# Designing a minibinder for a MerR family regulator

Target, a MerR family transcriptional regulator from Chloroflexota: METGLTIQQVAQQTGLSIDTLRYYERIKLLEPIGRAQNGHRRYTQHDLAWIDLLIRLRNTGMPRAQMVRFAQLRRQGSATLTERRLMLEQHQHSLERHMQELEQHMAELQQKIARIKEREEQRDAASHAAHDFGQSEAAVVASDLETT

Starting binder, 94 residues: MSLEELEKELEKILKELEKAFGKDAEKVIDVARKGVKDLKAGKITPNAFFDKFNATFLDAFRKIPKDPKTQQAFANFYPKLKAALDKIIKELKQ

The site is mostly helical. The target's Leu86 and Met87 offer a hydrophobic patch, flanked by Thr82, Glu83 and Arg85 on one side and by Gln90, His93, Arg97 and Glu101 on the other. The binder meets it with helices 3 and 4.

All structures and outcomes here are computed, not measured. Each trial swaps binder residues in the current lead, initially the starting design.

## Trial 1

Phe50 to Val, Asn54 to Arg and Ile89 to Trp come together. Phe50 rests against the target's His93 and Arg97, Asn54 hydrogen-bonds to its Gln90, and Ile89 grazes its Arg97. What happens to predicted target engagement?

It is probably much weaker. The binder cannot be placed reliably, so its new contacts are unknown and no single swap can be blamed.

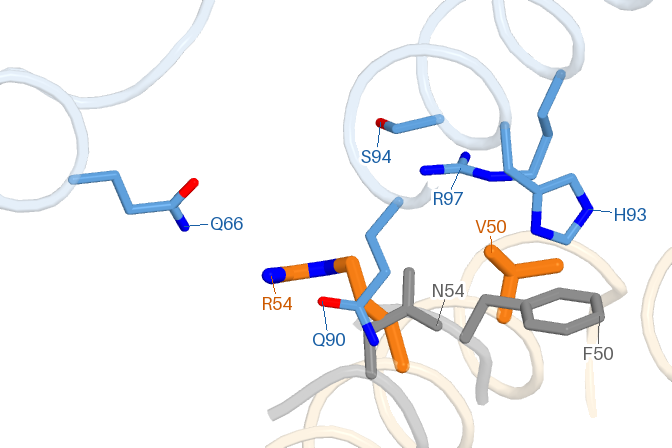
Asn54 to Arg and Phe50 to Val near the target's Gln90, His93 and Arg97, with old side chains gray, new ones orange and target residues blue. These views use one predicted model apiece and draw its polar contacts as dashes; the text goes by what most predictions agree on, which may be fewer bonds.

## Trial 2

Ala60, in helix 3, has no lasting contact with the target. Is predicted binding improved by Ala60 to Gly?

It appears not; little changes. Glycine makes no contact either, so the lost methyl group seems dispensable.

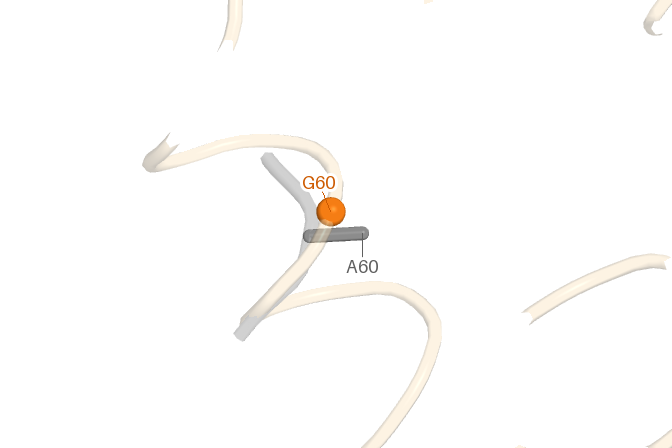
Ala60 to Gly, with no target residue close enough to draw.

## Trial 3

Asn47, in helix 3, hydrogen-bonds to the target's Arg97 and Glu101. Is the Asn47 to Thr variant a predicted improvement over the current lead?

No, it is on par. Threonine keeps only the Glu101 bond, suggesting that the bond to Arg97 adds little.

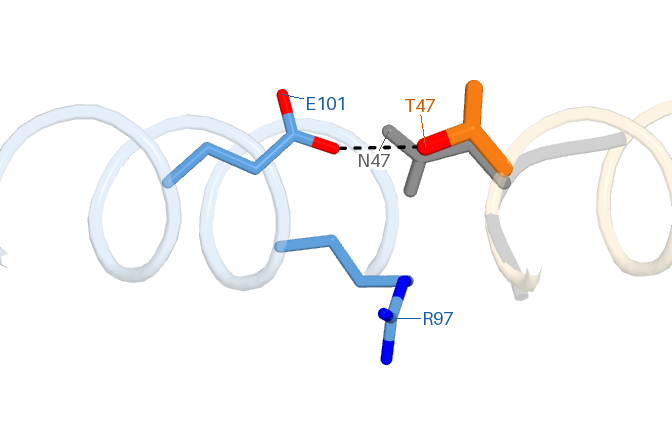
Asn47 to Thr beside the target's Arg97 and Glu101.

## Trial 4

The swaps are Leu6 to Tyr, Leu58 to Met and Asn76 to Asp. Leu6, in helix 1, is off the interface. Leu58 lies against the target's Leu86 and Met87, and Asn76 hydrogen-bonds to its Arg85. Do these make a better predicted binder?

Yes, they do, and this becomes the current lead. Tyr6 makes no contact, Met58 keeps both hydrophobic partners, and Asp76 forms a salt bridge with Arg85. The binder's Lys82 also gains one with the target's Glu96. Pairing acid with arginine plausibly helps, but no swap is isolated.

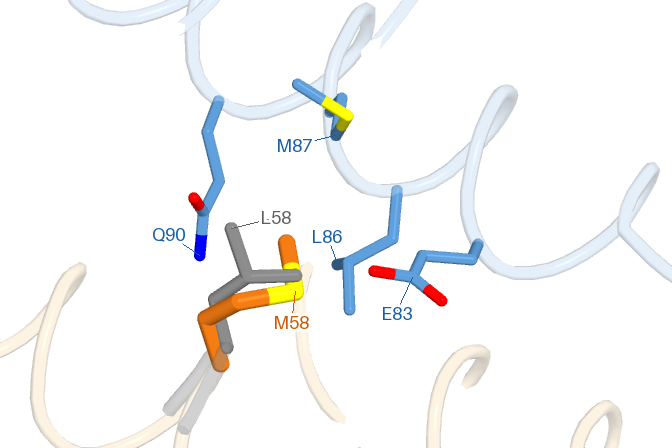
Leu58 to Met among the target's Glu83, Leu86, Met87 and Gln90.

## Trial 5

Ala75, in helix 4, brushes the target's Thr82, Arg85 and Glu89. What is the expected binding outcome of Ala75 to Phe?

Binding is probably greatly diminished, and no dependable binding arrangement emerges. The likely reason is that a ring cannot fit where the helices approach so closely.

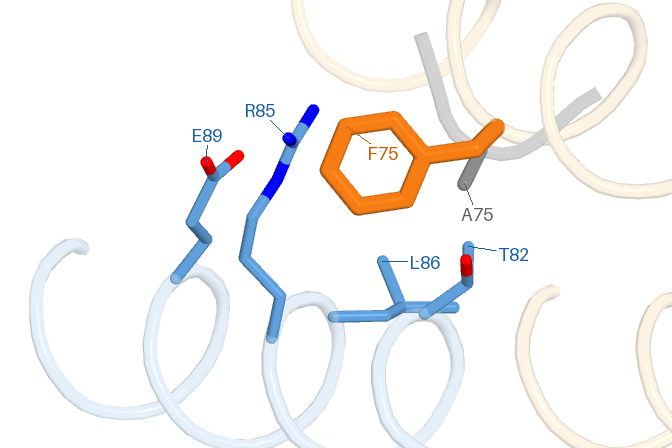
Ala75 to Phe by the target's Thr82, Arg85, Leu86 and Glu89.

## Trial 6

The binder's Lys82, in helix 4, leans on the target's His93 and pairs with its Glu96. Is it correct that the Lys82 to Ile variant outperforms the current lead in predicted binding?

Correct; it outperforms the lead and replaces it. Isoleucine keeps the His93 contact, while the Glu96 salt bridge disappears, as does one between the binder's Asp86 and the target's Arg97. A compact hydrophobic side chain may suit the histidine ring better than flexible lysine, though the contacts alone do not explain the gain.

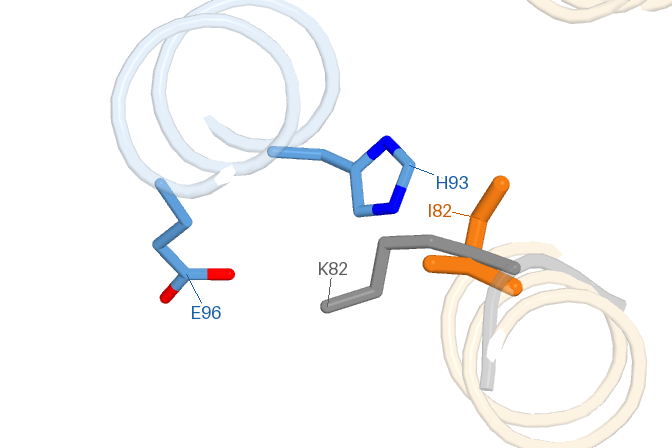
Lys82 to Ile near the target's His93 and Glu96.

## Trial 7

Asn54, in helix 3, sits against the target's Gln90, joined by a hydrogen bond involving the backbone. Predict the consequence of Asn54 to Leu for engagement.

Engagement is probably far weaker. Leucine still touches Gln90, but the hydrogen bond is gone. Since the two side chains are similar in size, polarity seems to be what matters.

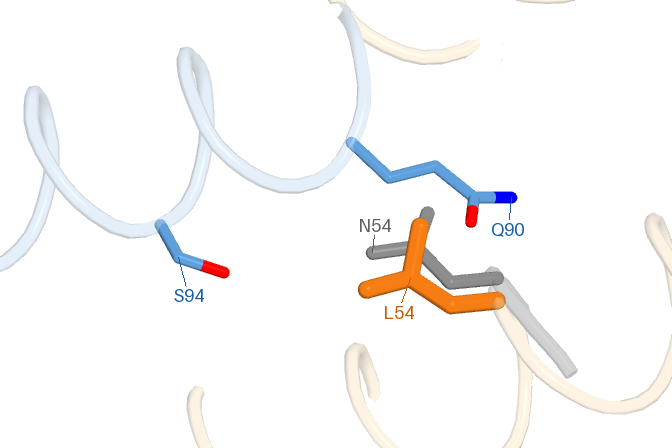
Asn54 to Leu beside the target's Gln90 and Ser94.

## Trial 8

Phe61 covers the target's Thr82, Glu83 and Leu86. Gln71 also meets that threonine, and Ala75 skims the target's Thr82, Arg85 and Glu89. Is predicted binding improved by Phe61 to Leu, Gln71 to Lys and Ala75 to Gly?

It appears not; it stays level. Leu61 and Lys71 keep their partners, and Gly75 loses only the faint Glu89 contact. Preserved packing probably explains the tolerance, although opposing effects could cancel.

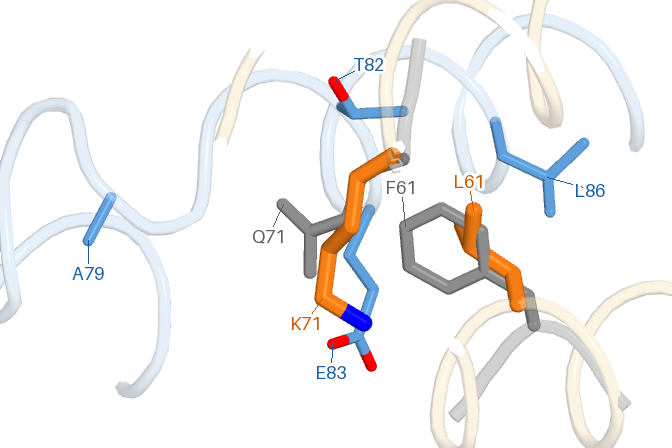
Phe61 to Leu and Gln71 to Lys near the target's Ala79, Thr82, Glu83 and Leu86.

## Trial 9

Phe57 to Asn, Phe61 to Trp and Ala75 to Leu are combined. Both phenylalanines press on the target's Leu86, and Ala75 lies close to its Thr82 and Arg85. Is this variant a predicted improvement over the current lead?

No, it is a large step backward, with no trustworthy model of the complex. Lost hydrophobic cover at 57 or crowding at 61 or 75 could each be responsible.

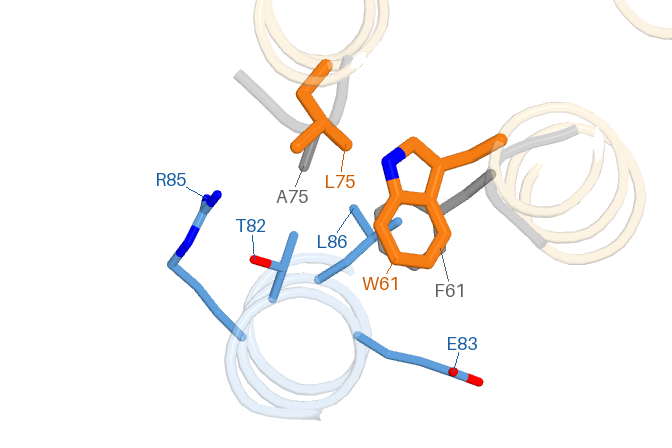
Phe61 to Trp and Ala75 to Leu by the target's Thr82, Glu83, Arg85 and Leu86.

## Trial 10

Asn47 bonds to the target's Arg97 and Glu101, Asn54 bonds to its Gln90, and Phe61 spans its Thr82, Glu83 and Leu86. Do Asn47 to Glu, Asn54 to Tyr and Phe61 to Ile make a better predicted binder?

No, a much worse one. Glu47 only grazes Arg97, Tyr54 touches Gln90 without bonding, and Ile61 reaches only Leu86. The binder's Met58 also loses the target's Met87. The change at 54 echoes trial 7, but any of these losses may contribute.

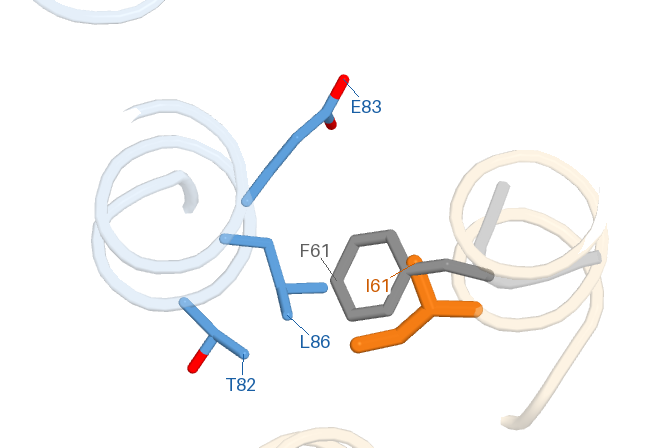
Phe61 to Ile near the target's Thr82, Glu83 and Leu86.

## Trial 11

Gln72, in helix 4, lightly touches the target's Thr82 and Arg85. What is the expected binding outcome of Gln72 to Arg?

Binding is probably unchanged. Arg72 puts positive charge near Arg85, but at the rim of the interface, water may soften the repulsion.

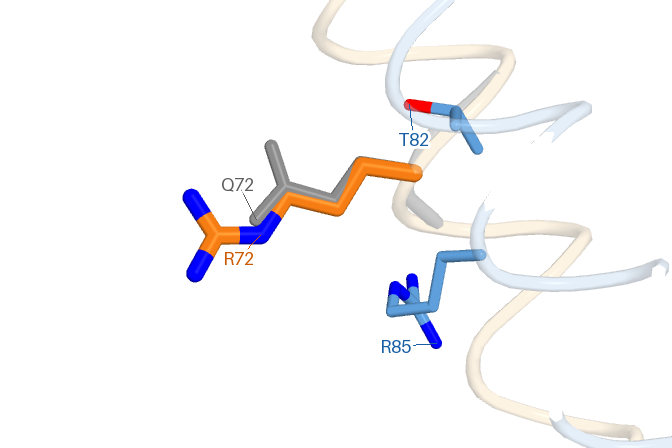
Gln72 to Arg beside the target's Thr82 and Arg85.

## Trial 12

The swaps are Met58 to Leu, Arg62 to Glu and Asp86 to His. Met58 contacts the target's Leu86 and Met87, Arg62 pairs with its Glu83 despite lying near its Arg69, and Asp86 hydrogen-bonds to its His93. Is it correct that this variant outperforms the current lead in predicted binding?

Incorrect; it underperforms by a wide margin. Leu58 misses Met87, Glu62 faces the like-charged Glu83, and His86 leaves His93, just brushing the target's Gln100. A new salt bridge from the binder's Asp51 to the target's Arg97 does not compensate. The charge reversal is a plausible but unisolated cause.

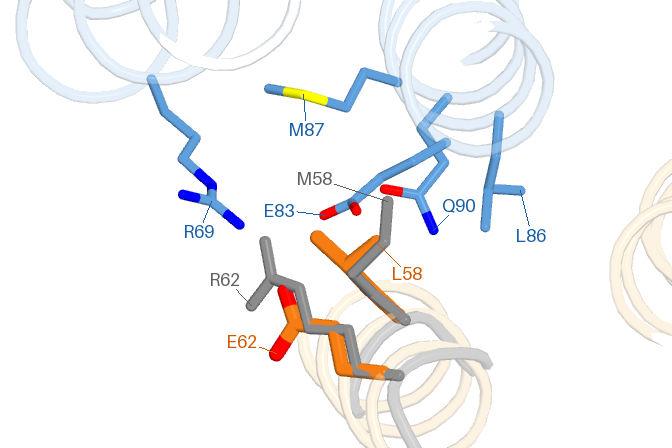
Met58 to Leu and Arg62 to Glu among the target's Arg69, Glu83, Leu86, Met87 and Gln90.

## Trial 13

Arg62 pairs with the target's Glu83, Ala75 sits just off its Thr82, Arg85 and Glu89, and Asp86 bonds to its His93. How do Arg62 to Ala, Ala75 to Arg and Asp86 to Glu affect predicted engagement?

It is probably much weaker. Ala62 loses contact, while Glu86 keeps His93 and pairs with the target's Arg97. Arg75 wedges against the target's Thr82, Arg85 and Leu86 and pairs with Glu89, but brings like charge to Arg85, which loses its bridge to the binder's Asp76. Crowding at 75 and the lost pairings may outweigh the new contacts.

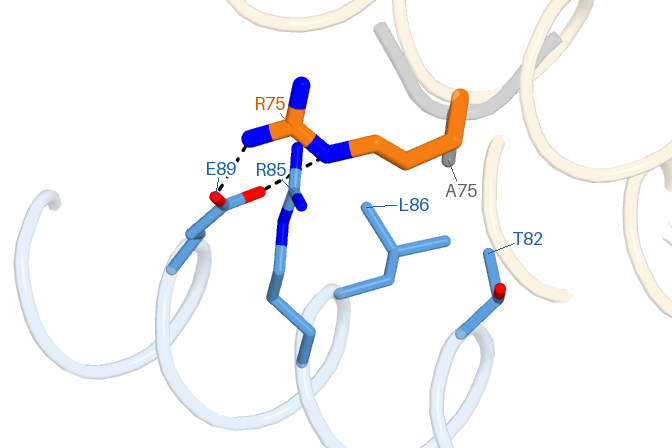
Ala75 to Arg by the target's Thr82, Arg85, Leu86 and Glu89.

## Trial 14

In the current lead, Asn47 still bonds to the target's Arg97 and Glu101. Is predicted binding improved by Asn47 to Thr in this setting?

It appears not; the result is about the same. Threonine again keeps only Glu101, which seems sufficient.

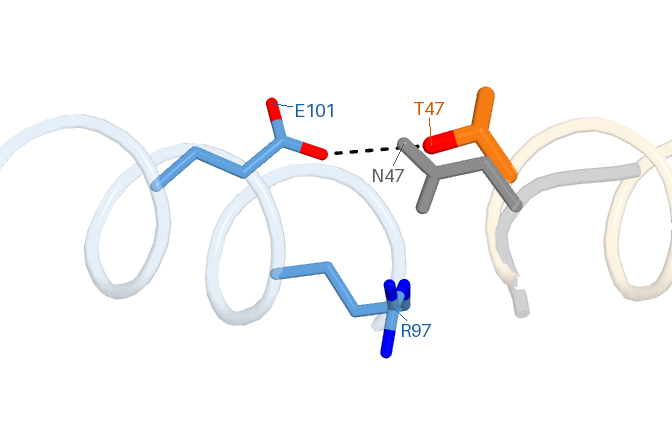
Asn47 to Thr near the target's Arg97 and Glu101.

## Trial 15

Gly42 lies in a loop, clear of the target. Is the Gly42 to Lys variant a predicted improvement over the current lead?

No, it is on par. Lys42 finds no partner. The binder's Lys93 now lies near the target's like-charged Arg97, apparently at little cost.

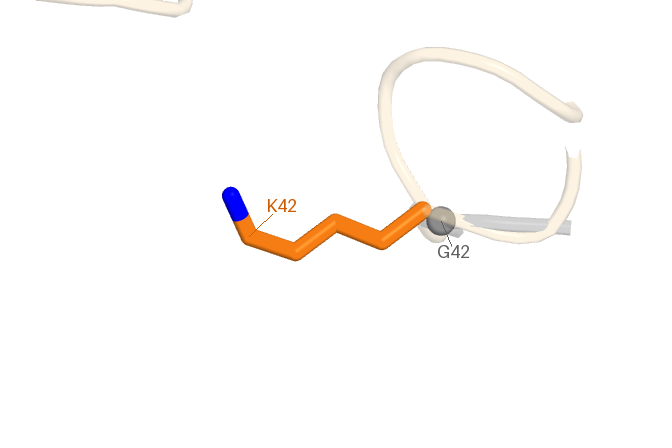
Gly42 to Lys, with no target residue within drawing range.

## The final design

The best design comes from trial 6 and carries Leu6 to Tyr, Leu58 to Met, Asn76 to Asp and Lys82 to Ile. It is predicted to bind far better than the start, with a confidently modelled interface.

Final sequence: MSLEEYEKELEKILKELEKAFGKDAEKVIDVARKGVKDLKAGKITPNAFFDKFNATFMDAFRKIPKDPKTQQAFADFYPKLIAALDKIIKELKQ

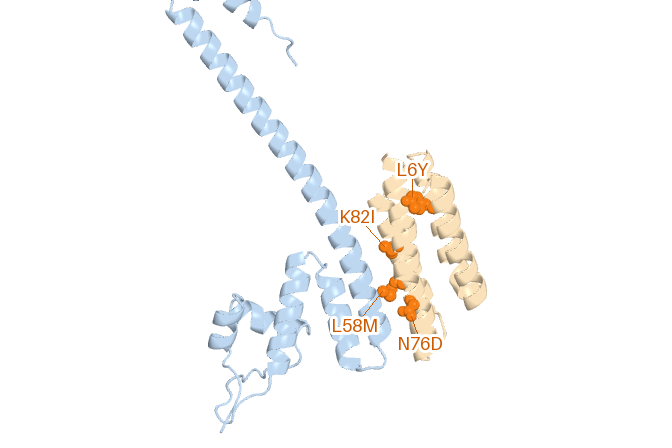
The final complex, with the target pale blue, the binder pale orange and side chains that differ from the start as orange spheres.

## What this target wants

The predictions favor hydrophobic cover over the target's Leu86, supplied by the binder's Phe57, Met58, Phe61 and Tyr78, with leucine apparently acceptable at 61. Around the target's His93, they favor isoleucine over lysine at binder position 82, alongside the retained Phe50 and Asp86.

Among the binder's polar positions, they favor asparagine at 54 for the target's Gln90 and accept asparagine or threonine at 47 for its Glu101. Asp76 facing the target's Arg85 and Arg62 facing its Glu83 also look desirable, though that evidence comes only from combined swaps.

The predictions argue against bulk at binder position 75, where alanine or glycine fits, and against giving up the hydrogen bond at 54. Removing the positive charge at 62 also looks risky, and extra salt bridges do not by themselves promise better predicted binding.